Scientist: A threonine in a loop of the target, CheW from Thioalkalivibrio, forms hydrogen bonds with two side chains of our 64-residue minibinder.

The target is MKIERSTPYALLASLDREGRRVNRELRRDIGTGWRGVLLRVADFRFLVDMDSIAEVADPLSLTRVPLADPAVLGVGNLRGLVLPVFDMGKLLLDVPLPHDAAGQRVVVAPQGHGMAGLLVSQVEGMRRCIPSQRRLQVSVPDRVRPFITGGFDLGHRLHPVLDLDLLLNDTNRFAGMELAGASNTEQTATAV

The starting binder is MERRRIEELEDDKNGLRMVIEEDGDRLVIYASARDDPDTYVAFRYRKDKDSGTFKFINFRFERR

Here is the predicted structure of the unmutated complex.
């Protein structure tokens, strides 16, 4: 009944965000109590600062964007707000994620005056990370490296930290879809 | 140069409206929710003079 202004994951992320806000106000410059969300994108896992995530939503119905970049899955309507949704596999790894795979989630992050959604393979929960676990260098594919701000060694695995703002603002990752056929004649001839 | 509107798309199922505008060497696709028409996401493209194809520049939220 009182549901469904948000999904269960969105509610949990919202509650965690409130707790993080209070913790941030008490936090020192060494980042004690940093909280990351572990995301799986295809076969890779990344930590993302929980404070950079507004909510985690179930996949929603999308309207296709004509002539869109292949990374643009479409635009949704999240409780009356326009939500562009991007394929994080395509953006980050140049590997499109499968349609309708089980466990997929949309990570919703602030962007400018609105919100952007990133389709991921799975959200694997929150991790608390402390300064002694921080690593400046991590082994990641070259195409991912521009968006990585370090990592955390969580005992048996080093997890790279991915900056969502760097990813969403990198125009080189949105490989533009060229308008086939239109480049030859019609638009050029009419424009002059 | 002529300002023109290429196509307007309505999606009643999702409550969304899209407008495609081409103006010379620029193309913009605006998307908005019907219930919040003042906030748009704009997908911006520029025509490459050599190839005549549109290449993606960025996306950006705008508010009116």
């Amino acid at each position: 009944m009182k549901i469904e202004r948000s999904t269960p994951y969105a509610l949990l992320a919202s509650l965690d965000r409130e707790g993080r806000r209070v913790n941030r106000e008490l936090r020192r410059d060494i980042g004690t109590g940093w909280r990351g969300v572990l995301l799986r994108v295809a076969d890779f896992r990344f930590l993302v600062d929980m404070d950079s995530i507004a909510e985690v939503a179930d996949p929603l119905s999308l309207t296709r964007v004509p002539l869109a970049d292949p990374a643009v899955l479409g635009v949704g309507n999240l409780r009356g707000l326009v939500l562009p949704v991007f394929d994080m596999g395509k953006l980050l790894l140049d590997v499109p994620l499968p349609h309708d795979a089980a466990g997929q989630r949309v990570v919703v992050a602030p962007q400018g005056h609105g919100m952007a959604g990133l389709l991921v393979s799975q959200v694997e929960g929150m991790r608390r990370c402390i300064p002694s676990q921080r690593r400046l260098q991590v082994s990641v594919p070259d195409r991912v490296r521009p968006f990585i701000t370090g990592g955390f060694d969580l005992g048996h695995r080093l997890h790279p930290v991915l900056d969502l703002d760097l990813l969403l603002n990198d125009t080189n990752r949105f490989a533009g879809m060229e308008l086939a056929g239109a480049s030859n004649t019609e638009q050029t001839a009419t424009a002059v | 140069m002529e300002r023109r509107r290429i196509e307007e798309l309505e999606d009643d199922k999702n409550g969304l409206r899209m407008v495609i505008e081409e103006d010379g060497d620029r193309l913009v696709i605006y998307a908005s929710a019907r219930d919040d028409p003042d906030t748009y996401v704009a997908f911006r493209y520029r025509k490459d003079k050599d190839s005549g194809t549109f290449k993606f520049i960025n996306f950006r939220f705008e508010r009116r």

What holds them together?

Colleague: All structures and outcomes here are computed, not measured. That threonine is target T63, bonded to binder D11 and N14. Beside it, the binder's strands cover a largely nonpolar patch that includes target V65, V75, V82, P84 and F86.

Scientist: Is L16F/S32N/F61M likely to gain or lose affinity?

Colleague: It is predicted to lose affinity. Binder F16 adds contacts with target T63 and V82, but binder G15 loses its backbone hydrogen bond to target N77, perhaps through crowding. M61 gives up target M115 while gaining backbone bonds to Q111 and H113, and N32 stays peripheral. No single mutation can be blamed, and we keep the starting sequence.

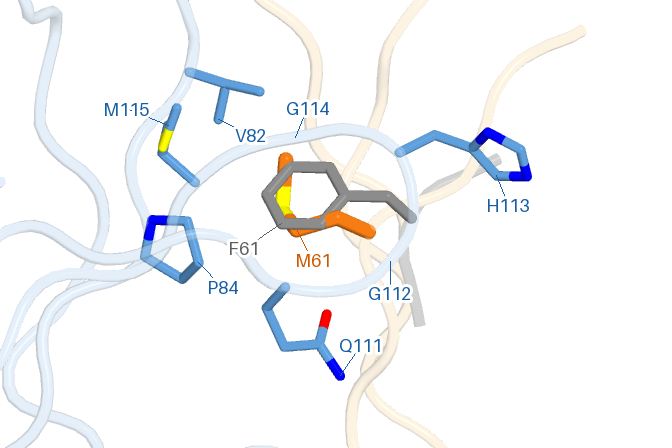
F61M near target P84, Q111 and H113, with the old side chain gray, the new one orange and target residues blue. Only one of the repeated predictions is pictured each time, with dashes for its possible hydrogen bonds; the text follows the consensus of the predictions, so the two can differ.

Scientist: How would you classify L16T: enhancing, neutral or detrimental?

Colleague: Neutral, by prediction, so the parent sequence stays. Leucine lies against target V75, G76 and N77. Threonine keeps only G76 and adds a hydrogen bond to T63, while binder N14 loses its bonds to target S61 and N77. The gain and losses may cancel.

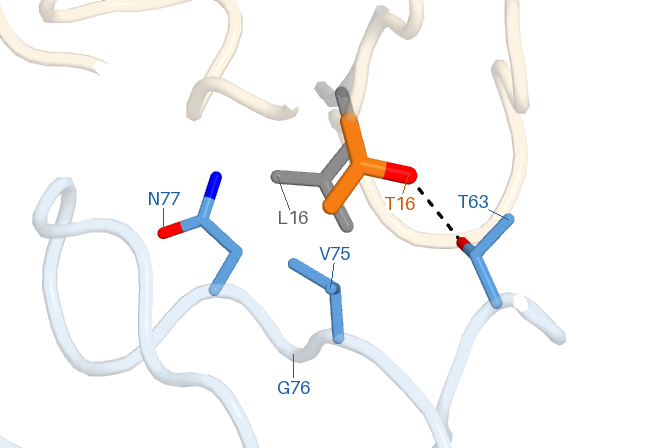
L16T with target T63, V75, G76 and N77.

Scientist: Does Y45R/F56Y/I57N tend to improve or spoil binding?

Colleague: It spoils predicted binding badly and is dropped. All three original residues only graze the target. R45 bonds to the backbone of target L67, Y56 has no lasting contact, and N57 meets target P70. The binder shifts, and its F59 loses target F86. Disturbed nonpolar packing could be the cost, but I cannot assign it to one mutation.

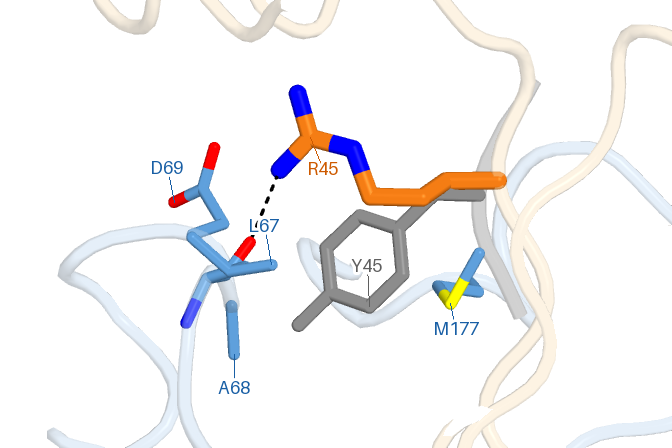
Y45R with target L67, A68, D69 and M177.

Scientist: Does A31T/A33H/R63K damage the interface?

Colleague: Yes, binding likely suffers, so we leave it. Binder T31 still touches target V75, but H33 loses the alanine's close fit against target L81 and V82, and K63 lets go of target H113. Binder G15 also loses its bond to target N77. Any of these could contribute.

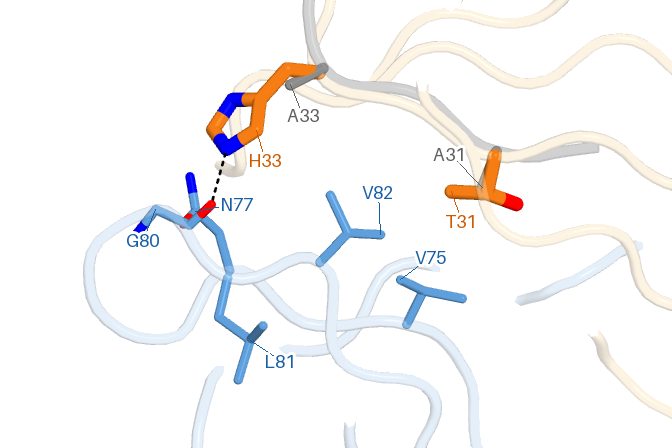
A33H and A31T with target V75, L81 and V82.

Scientist: Should V28T/F59W gain affinity or lose it?

Colleague: It is likely to gain, and becomes the parent sequence. Binder F59 touches target F86, Q111 and F174. Tryptophan keeps the first two, adds P84, A116 and L168, and hydrogen-bonds to the L168 backbone. Its larger ring and NH group seem suited to this nonpolar recess. Position 28 makes no regular target contact either way, so W59 is the probable cause, though it is not isolated.

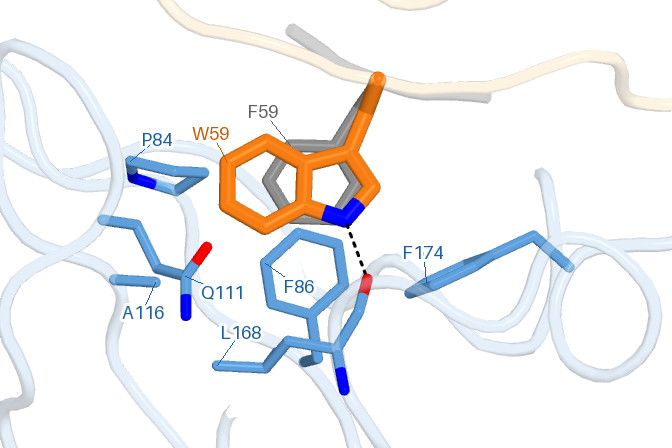
F59W with target P84, F86, A116 and L168.

Scientist: Is I29L/F54H enhancing, neutral or detrimental?

Colleague: Neutral in the predictions, and not adopted. Binder L29 keeps target P66 but loses V65, while H54 trades the phenylalanine's contact with target L179 for a glancing one with L67. The binder also shifts. The contacts do not explain why this costs so little.

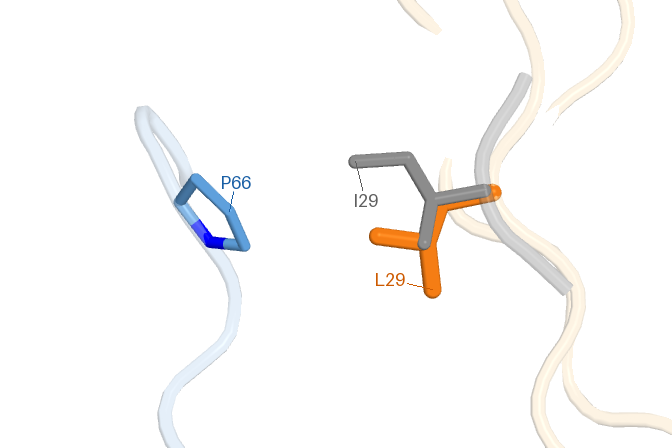
I29L beside target P66.

Scientist: Does F61V improve binding or spoil it?

Colleague: It improves predicted binding and is carried forward. The phenylalanine spreads over target V82, P84 and much of the Q111 to M115 loop. Valine nestles against just P84 and G114, while its backbone bonds to Q111 and H113. A compact residue that favors strands may let the two backbones pair. M61 forms those bonds too, in a mutant that fares worse, so they guarantee nothing.

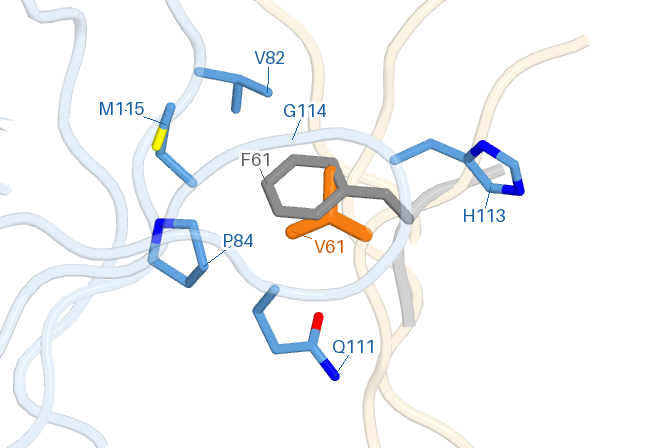
F61V with target P84, Q111, H113 and G114.

Scientist: Would M18L harm the interface?

Colleague: No, binding likely holds, though the parent sequence keeps methionine. Binder M18 rests on target V65, whereas leucine only brushes T63. That V65 contact appears to contribute little.

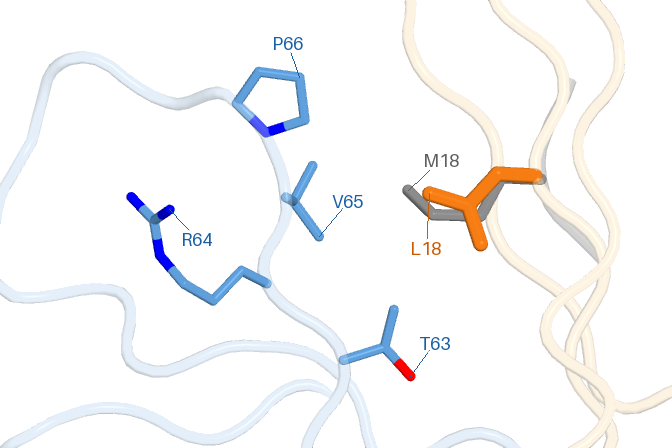
M18L with target T63, R64, V65 and P66.

Scientist: Which way is affinity likely to move with K13R/W59K?

Colleague: Sharply down, by prediction, so it is rejected. Binder position 13 only skims target S61 with either residue. K59 loses all the tryptophan's contacts, including target P84, F86 and L168, and binder V61 loses its backbone bond to target Q111. A flexible, charged chain is a poor substitute for a ring on this surface, which makes W59K the likelier cause.

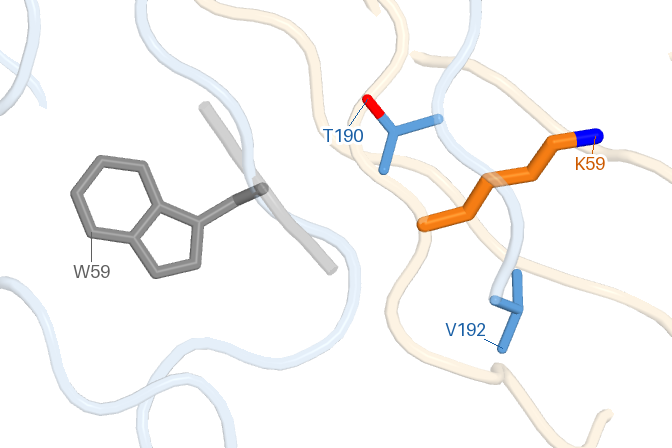
W59K, with target T190 and V192 drawn.

Scientist: How do you class L16I/Y45H/N58S?

Colleague: Enhancing, as modelled, and it becomes the parent sequence. Binder I16 contacts target T63 and N77, leaving V75 and G76. H45 keeps the tyrosine's hydrogen bond to the target L67 backbone, and position 58 stays off the target. Binder M18 gains target T63, and binder V41 moves from target V75 to V82. The strands may sit better, but the credit cannot be divided.

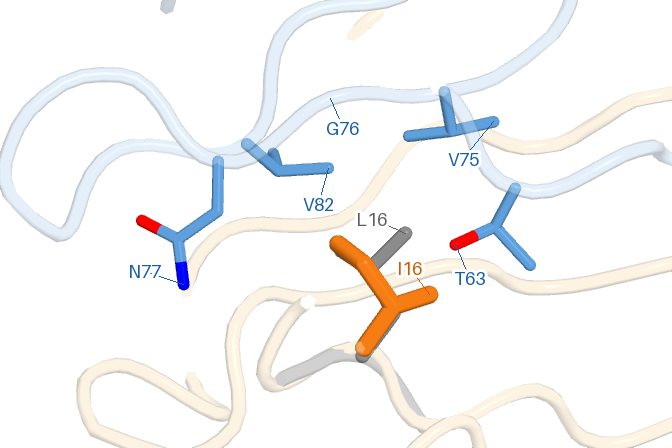
L16I with target T63, V75, G76 and N77.

Scientist: Does A33E help or hurt binding?

Colleague: Neither, in the predictions, and alanine stays. Glutamate touches target G80 instead of L81 and V82, and binder G15 and I16 lose their hold on target N77. The contacts do not explain this tolerance, but they suggest that losing the G15 bond is not enough to account for the earlier setbacks.

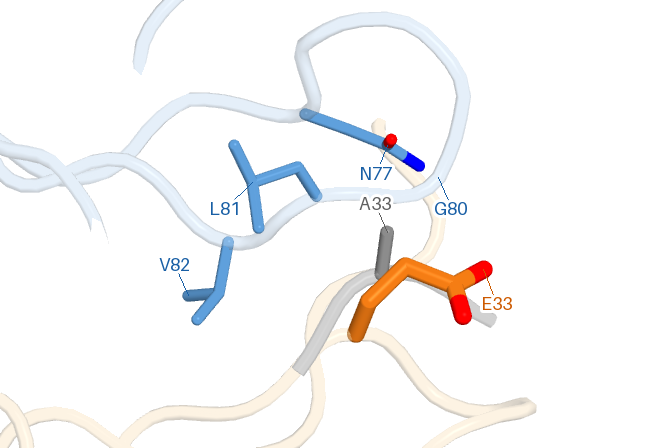
A33E with target N77, G80, L81 and V82.

Scientist: Does I16R damage the interface?

Colleague: Yes, predicted binding suffers greatly, and isoleucine stays. Arginine hydrogen-bonds to target T63 and the V75 backbone and lies against G76, but loses N77, as does binder G15. The new bonds probably cannot repay the cost of confining a long, charged side chain where smaller, uncharged ones fit.

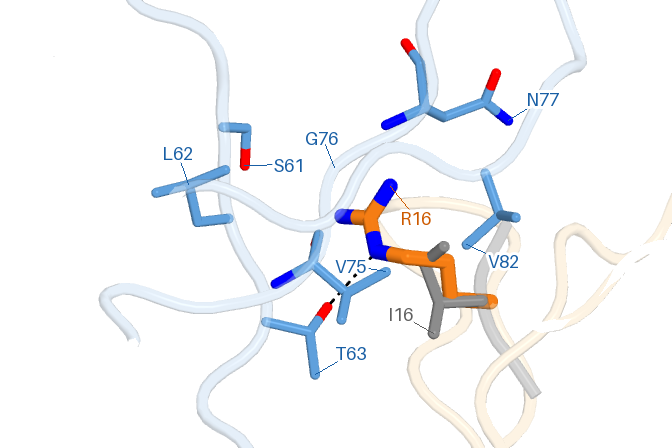
I16R with target T63, V75, G76 and N77.

Scientist: Is S32D likely to gain or lose affinity?

Colleague: Likely neither, so the parent sequence stands. Serine and aspartate both make only faint contact with target V82. Binder position 32 lies between two strand residues that face the target, so it probably points away, where a charge is harmless.

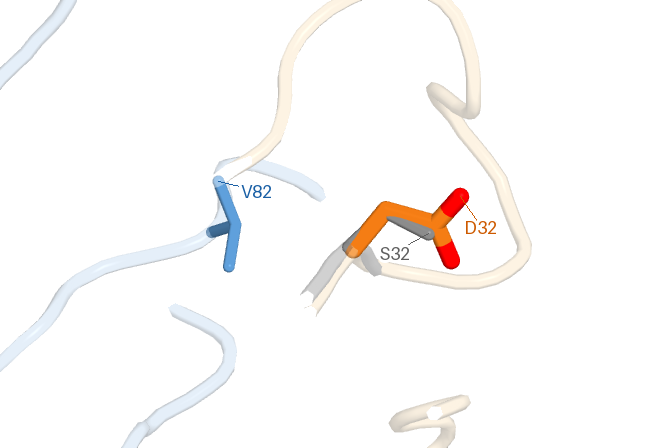
S32D near target V82.

Scientist: Would you call N14Q enhancing, neutral or detrimental?

Colleague: Its computed effect is neutral, and we keep asparagine. The longer glutamine loses the hydrogen bonds to target S61 and T63, but still touches S61 and keeps the backbone bond to N77. Those lost bonds may be worth little because water can replace them.

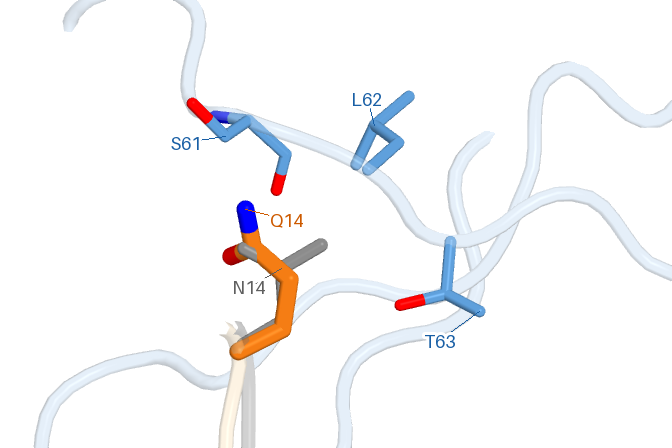
N14Q with target S61, L62 and T63.

Scientist: Does S58A improve or spoil binding?

Colleague: It is expected to do neither, and serine remains. Neither residue at binder position 58 has a lasting target contact, so removing the hydroxyl presumably leaves the interface alone.

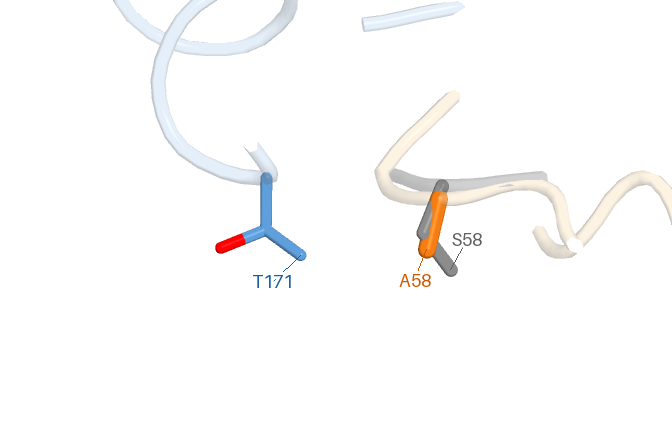
S58A, with target T171 drawn.

Scientist: Which design is best overall?

Colleague: The one carrying L16I/V28T/Y45H/N58S/F59W/F61V. Its predicted binding is far better than the starting binder's, and its interface is modelled with confidence.

Its sequence is MERRRIEELEDDKNGIRMVIEEDGDRLTIYASARDDPDTYVAFRHRKDKDSGTFKFISWRVERR

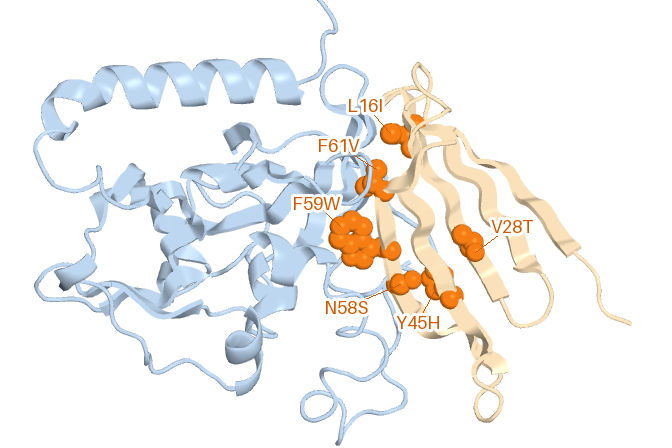
The final complex, with the target pale blue, the binder pale orange and side chains that differ from the start as orange spheres.

Scientist: So what does this target want from a binder?

Colleague: The predictions favor a large aromatic at binder position 59, with tryptophan covering target P84, F86 and L168, and a compact valine at 61, whose backbone pairs with target Q111 and H113. At 16 they favor a modest, uncharged side chain such as isoleucine, beside target T63 and N77.

Nonpolar binder residues I29, A31, V41 and F43 cover the patch from target V65 to P84, while binder D11 and H45 bond to target T63 and the L67 backbone. Binder positions 14, 18, 32, 33 and 58 each tolerate a single substitution without predicted gain. The predictions argue against arginine at 16 and probably lysine at 59, and against assuming that extra hydrogen bonds mean tighter binding.